Researcher: How does a small helical binder grip a surface crowded with charged side chains and offering few hydrophobic ones? The site is on a hemerythrin domain-containing protein from an unclassified Thiomonas, and the binder has 72 residues.

Target: MELHMQTETFALLVKDHEMVKGIIEDLLETSPSAKKTRLELLKTLKKELLDHENLEERVVYPPLESRKATRDLTLEAYQEHHVVDQLLEELESLDFKDEAWKAKLTVLQENLLHHVQEEEKELFPKAEKALSKDQLKTMEQQIAQAKA

Starting binder: SEEERRRRRKEALDRLFAFLVSLVARDARVKWERISANSRFSEAEKQRRKEALDRQADAIIEAIQKEIEALQ

Backbone model:
Amino acid sequence: MELHMQTETFALLVKDHEMVKGIIEDLLETSPSAKKTRLELLKTLKKELLDHENLEERVVYPPLESRKATRDLTLEAYQEHHVVDQLLEELESLDFKDEAWKAKLTVLQENLLHHVQEEEKELFPKAEKALSKDQLKTMEQQIAQAKA
Amino acid sequence: SEEERRRRRKEALDRLFAFLVSLVARDARVKWERISANSRFSEAEKQRRKEALDRQADAIIEAIQKEIEALQ
Repeated sequence: MELHMQTETFALLVKDHEMVKGIIEDLLETSPSAKKTRLELLKTLKKELLDHENLEERVVYPPLESRKATRDLTLEAYQEHHVVDQLLEELESLDFKDEAWKAKLTVLQENLLHHVQEEEKELFPKAEKALSKDQLKTMEQQIAQAKA
Repeated sequence: SEEERRRRRKEALDRLFAFLVSLVARDARVKWERISANSRFSEAEKQRRKEALDRQADAIIEAIQKEIEALQ
């Protein structure tokens, strides 16, 4: 039996995680001949990743950063966003025919998967324990409003 | 208000385009997987078919983009 998903508070963020993982999987299954496909998927990946990260850093991380139970994981999460951002920037600067392109995308995928797993398996469950029901409801509403 | 309608229309068309690109890419990925799994194809034949499939997907996405741009 698979682990259950997060509570309603983080459900839209988990959906973002699934979407960006899917985009990377699609990118990995293209050849260098798929120039337009790679360009457009990379544009979507960038927009969705940056929007997602900005939402987390604006709404989700600050309350968690201030709490002992979640502070270390939250500080790590900020740094993991920085690493993912840097890999994405480097990927954008590579020609699609460069043999390093697929290698860079693979490293980006690995770092994203690590970050996503840390959030879903550790940070979000600890946040549910550390925040009150009212705080969780407020956070859920802020996430939904940002995505509307 | 006219500016708001224009902004909402652009956002809607951008979302539609991104959605249609994802559909084309998903379809290409399914076909890629079928090509890869076909033991009757040599590695060279698999590569040629995958490259042709990728070029076809690109052409479809470019056509979709032109249609979306014409609606703006």

Modeller: The binder's first helix faces target acids E25, D26, E29 and E40, along with L41. Its second meets the S31 loop and the helix beginning at K35. All structures here are computed, as is every verdict on binding; nothing is measured.

Researcher: With that starting design as the template, what does D to I at position 54 do?

Modeller: It is expected to reduce affinity sharply. D54, on the second helix, hydrogen-bonds to target S31, including its backbone, and rests against S33 and A34. Isoleucine cannot make those bonds, which probably explains why no reliable complex is predicted.

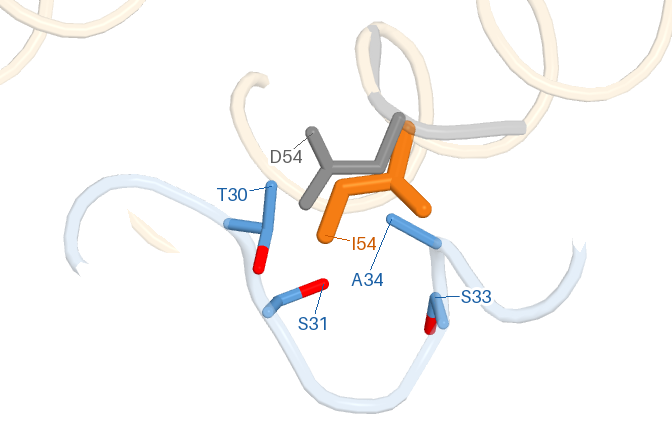
D to I at position 54, overlaid on the template's pose near target S31, S33 and A34, with the old side chain gray, the new one orange and target residues blue. Dashes in these pictures mark polar contacts in a single prediction; the text follows the consensus of the predictions, so the two can differ.

Researcher: And D to E at position 58?

Modeller: A large drop in affinity is expected, with no dependable pose. D58, a turn further along, hydrogen-bonds to the backbone of target K35, K36 and T37, like a cap on that helix. Glutamate keeps the charge, but its extra carbon may overshoot.

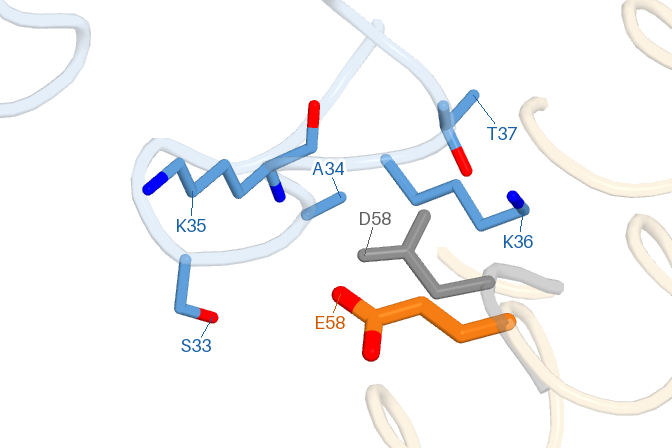
D to E at position 58, beside target K35, K36 and T37.

Researcher: What about W to N at position 32 with D to Q at position 58?

Modeller: The pair is expected to reduce affinity greatly, leaving placement uncertain. It removes the first-helix tryptophan lying against target E29, T30 and S31, and makes the cap longer and neutral. This design cannot separate the effects.

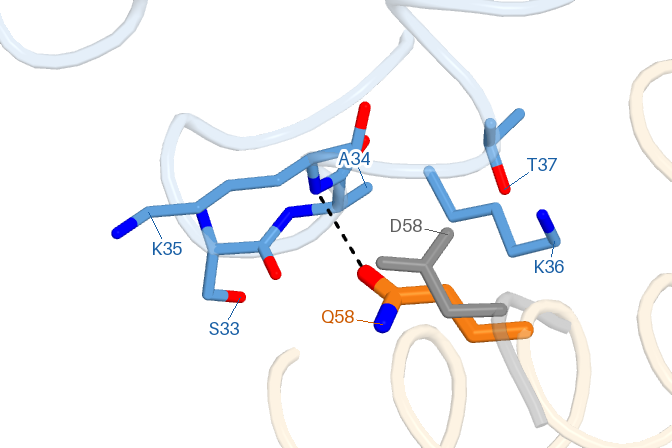
D to Q at position 58, with target S33 through T37.

Researcher: Suppose we combine V to A at position 21, A to N at position 57 and D to L at position 58.

Modeller: Expected affinity falls steeply, and no convincing pose emerges. Alanine offers less surface than V21 does to target E40 and L41, asparagine enlarges a residue grazing T37, and leucine cannot hydrogen-bond as a cap. Any could contribute.

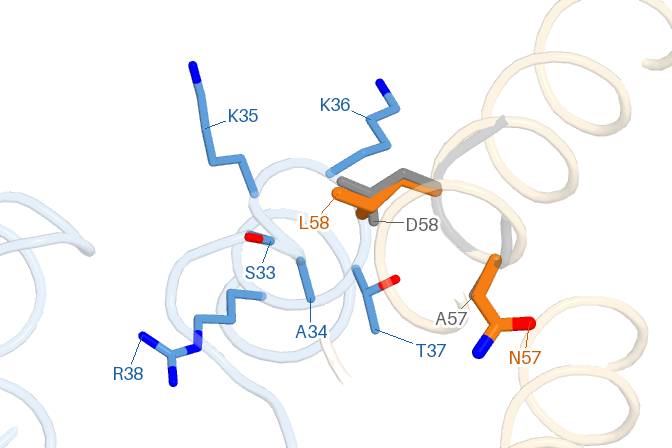
D to L at position 58 and A to N at position 57, overlaid on the template's pose near target S33 through R38.

Researcher: How does Q to Y at position 65 fare?

Modeller: It is expected to reduce affinity markedly. Q65, late in the second helix, hydrogen-bonds to target K36. A rigid ring may be unable to reproduce that geometry, though without a trustworthy pose this is conjecture.

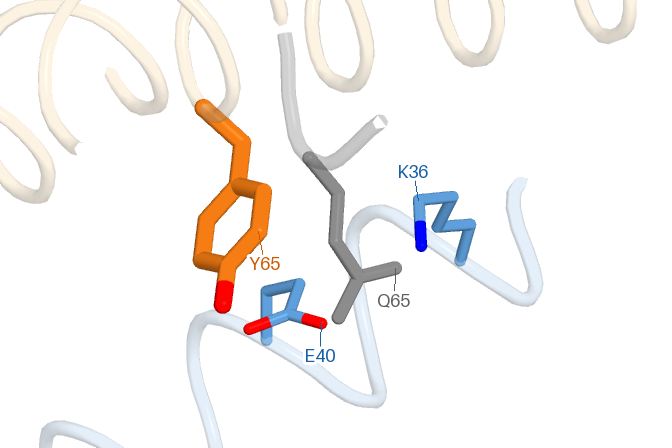
Q to Y at position 65, near target K36 and E40.

Researcher: Take F to V at position 17, A to N at position 25 and D to L at position 54.

Modeller: Much weaker binding is expected, with no settled pose. The ring against target E40 disappears, the small residue against D26 grows, and the bonds to S31 are forfeited. That last loss echoes the isoleucine design but is not isolated here.

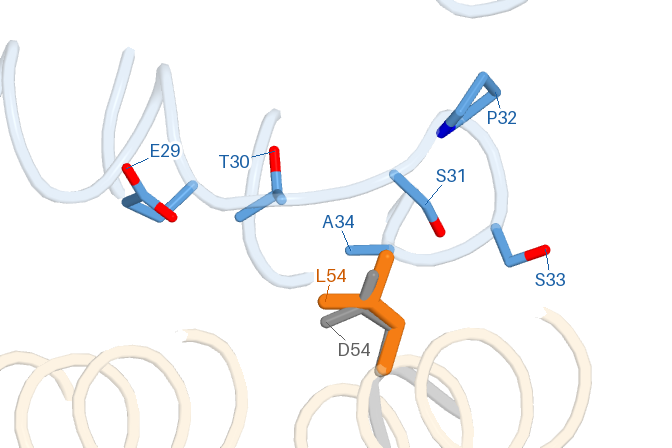
D to L at position 54, overlaid on the template's pose beside target E29 through A34.

Researcher: And A to H at position 57 plus E to D at position 62?

Modeller: Together they are expected to reduce affinity severely, again without a credible complex. Histidine might crowd target T37, while aspartate may be too short to lie along K36 as E62 does.

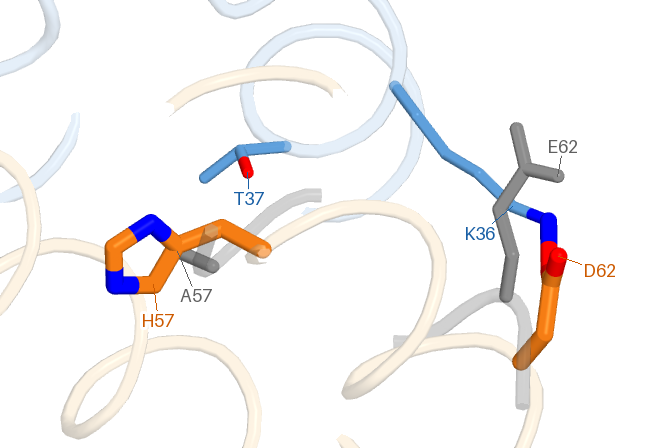
E to D at position 62 and A to H at position 57, with target K36 and T37.

Researcher: What happens with D to S at position 58?

Modeller: Expect a large loss of affinity, with the pose unresolved. Serine can cap helices, but it is shorter than aspartate and uncharged. Taken with glutamate, it suggests that the backbone of target K35 through T37 needs a carboxylate at a particular reach.

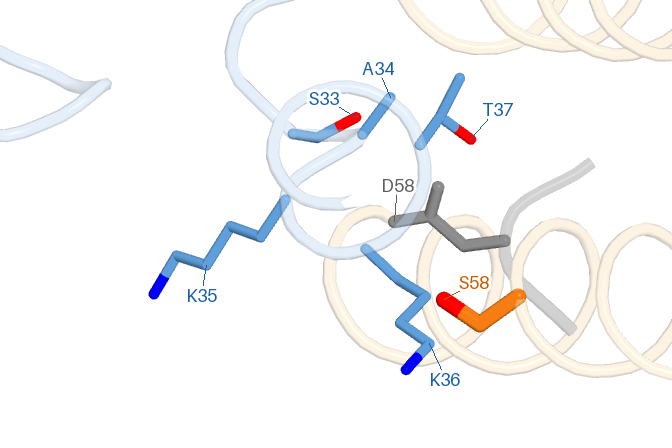
D to S at position 58, beside target K35, K36 and T37.

Researcher: What about W to N at position 32 alone?

Modeller: That is expected to enhance affinity, and it becomes the template. The ring's contact with target E29, T30 and S31 gives way to a hydrogen bond with the E29 backbone, so a small amide seems to suit this polar edge. Binder R29 also settles against target E25, while D54 leaves S33. In hindsight, glutamine at 58 probably caused the earlier pair's loss.

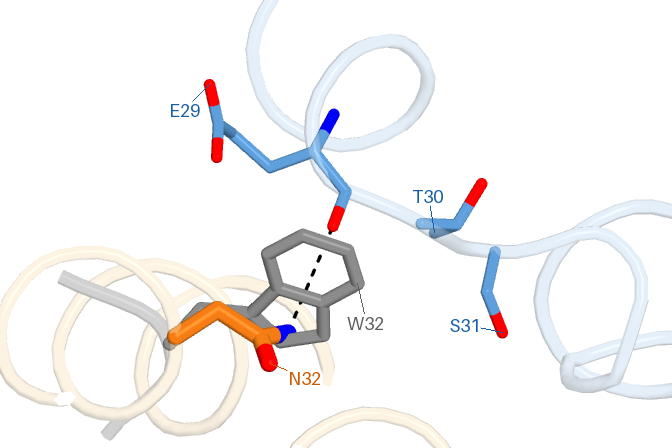
W to N at position 32, near target E29, T30 and S31.

Researcher: Now D to E at position 27, N to W at position 32 and Q to E at position 65?

Modeller: Expected affinity is about unchanged, so the template stays. Binder E27, like D27, has no lasting target contact. Tryptophan gives up the backbone bond and only brushes target E29, though binder K50 picks up such a bond. E65 forms a salt bridge with target K36 but approaches acidic E40, and binder A25 and R29 lose some packing. Gains and losses may cancel.

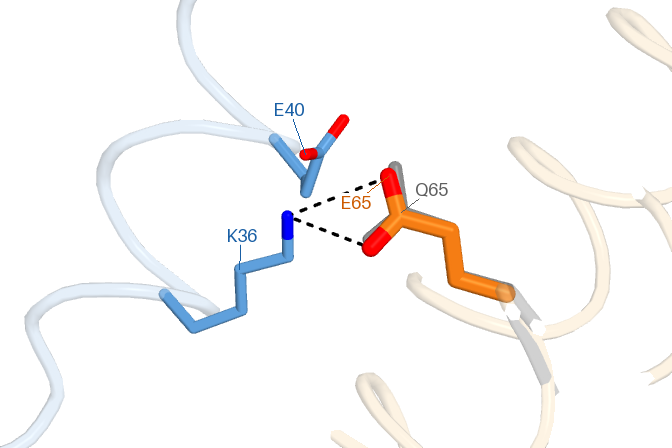
Q to E at position 65, with target K36 and E40.

Researcher: Consider F to H at position 17, R to K at position 29 and I to Y at position 61.

Modeller: This combination is expected to reduce affinity drastically and yields no reliable pose. Binder R29 forms salt bridges with target E25 and D26, which lysine may span less well. The other changes put polar rings where F17 meets target E40 and I61 meets K36 and T37. Their separate costs are unknown.

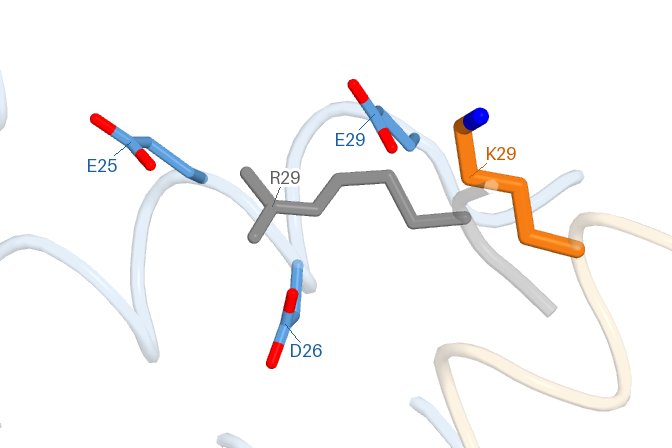
R to K at position 29, facing target E25, D26 and E29.

Researcher: And E to Q at position 33 with Q to E at position 65?

Modeller: Here the changes are expected to enhance affinity, and both join the template. E33, on the first helix, sits near target E29; neutral glutamine lies against it without that repulsion. E65 turns a hydrogen bond to target K36 into a salt bridge, despite nearby E40. Both look sensible, but neither is tested alone.

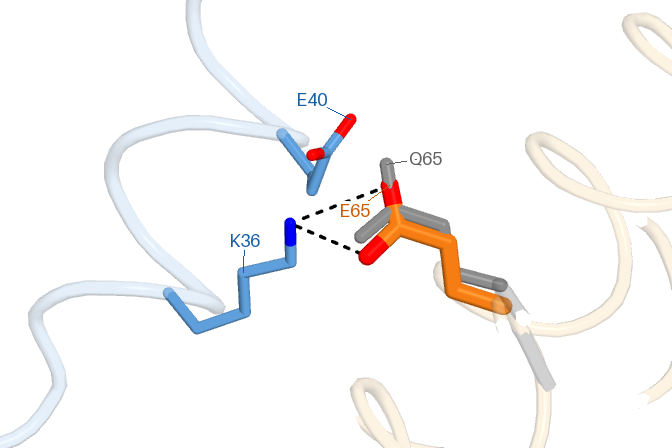
Q to E at position 65, near target K36 and E40.

Researcher: What does Q to L at position 72 do?

Modeller: It is expected to leave affinity essentially the same, and is not kept. Neither side chain, at the binder's tail, stays in touch with the target.

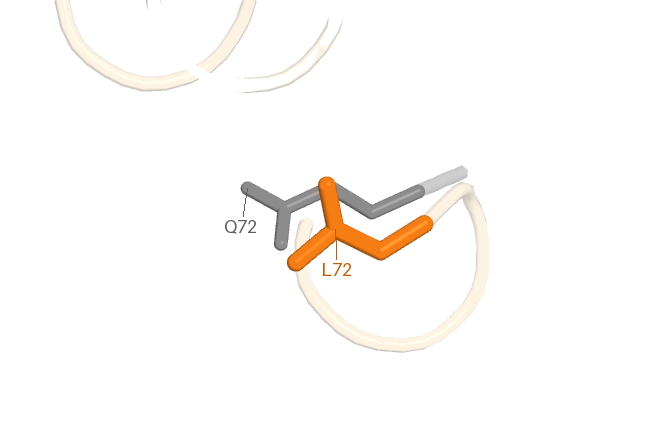
Q to L at position 72, with no target residue close enough to show.

Researcher: How about S to D at position 22 and E to I at position 51?

Modeller: They are expected to reduce affinity. Binder S22 skims target D26, and aspartate brings like charges together there. On the second helix, isoleucine loses most of E51's contact with target S33. Either could be responsible.

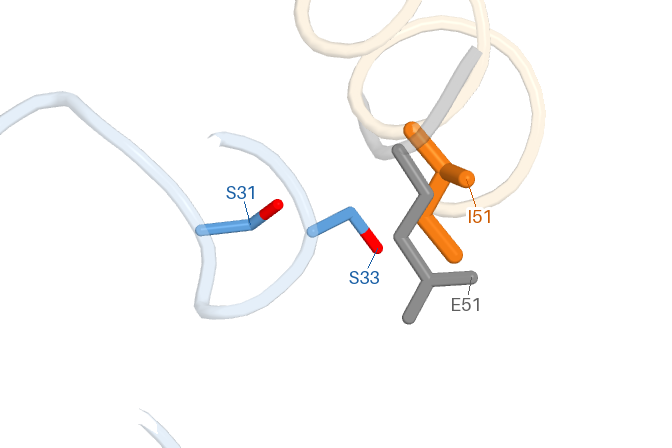
E to I at position 51, near target S31 and S33.

Researcher: Take F to N at position 17, S to A at position 22 and A to S at position 25.

Modeller: Expected affinity drops heavily, and placement becomes uncertain. Besides trimming S22, this removes the ring against target E40 and adds a hydroxyl where A25 nestles against D26 and L41. Lost nonpolar contact is a plausible cause.

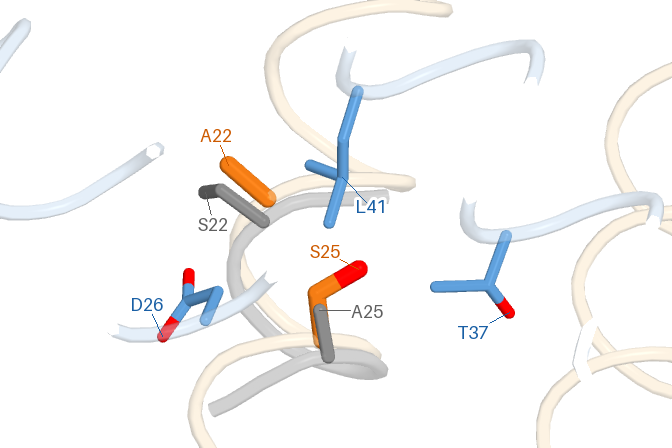
A to S at position 25 and S to A at position 22, with target D26, T37 and L41.

Researcher: And S to L at position 22, L to I at position 53 and E to A at position 67?

Modeller: The set is expected to enhance affinity, and all three enter the template. Where serine skims target D26, leucine reaches I23 and adds hydrophobic contact. Binder positions 53 and 67 have no steady target contact before or after, so L22 is the likeliest contributor, although it is not isolated.

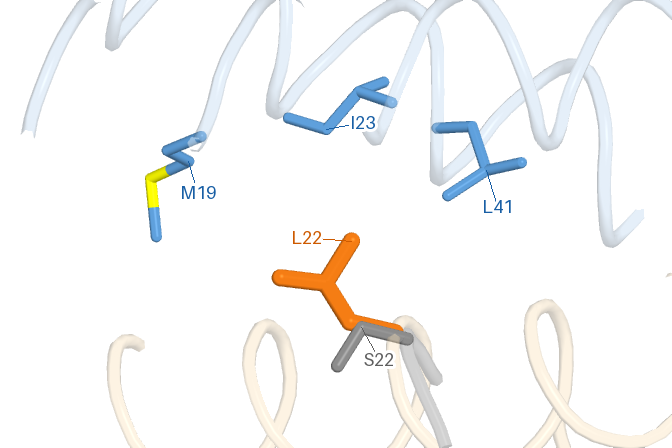
S to L at position 22, near target M19, I23 and L41.

Researcher: Which design is best overall?

Modeller: That one, carrying L22, N32, Q33, I53, E65 and A67. It has a confidently modelled interface and is expected to bind far more strongly than the start.

Its sequence: SEEERRRRRKEALDRLFAFLVLLVARDARVKNQRISANSRFSEAEKQRRKEAIDRQADAIIEAIEKAIEALQ

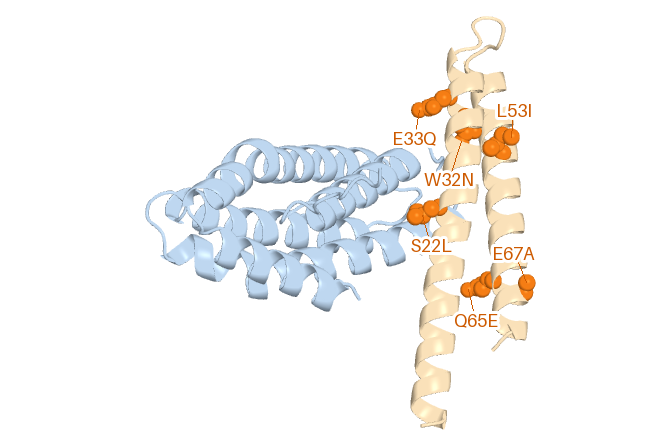
The final complex, with the target pale blue, the binder pale orange and side chains differing from the start as orange spheres.

Researcher: So what does this target want from a binder?

Modeller: The predictions favor aspartates at binder positions 54 and 58, bonding to the target's S31 loop and the backbone of K35 through T37, and a small amide at 32 for the E29 backbone. With less direct evidence, they favor nonpolar F17, V21, L22, A25 and I61 across target I23, T37, E40 and L41; arginines at 26 and 29 beside target D26; neutral Q33 by target E29; and glutamates at 62 and 65 beside K36. They argue against replacing either aspartate, putting tyrosine at 65 and, more tentatively, placing acids at 22 or 33, next to the target's own.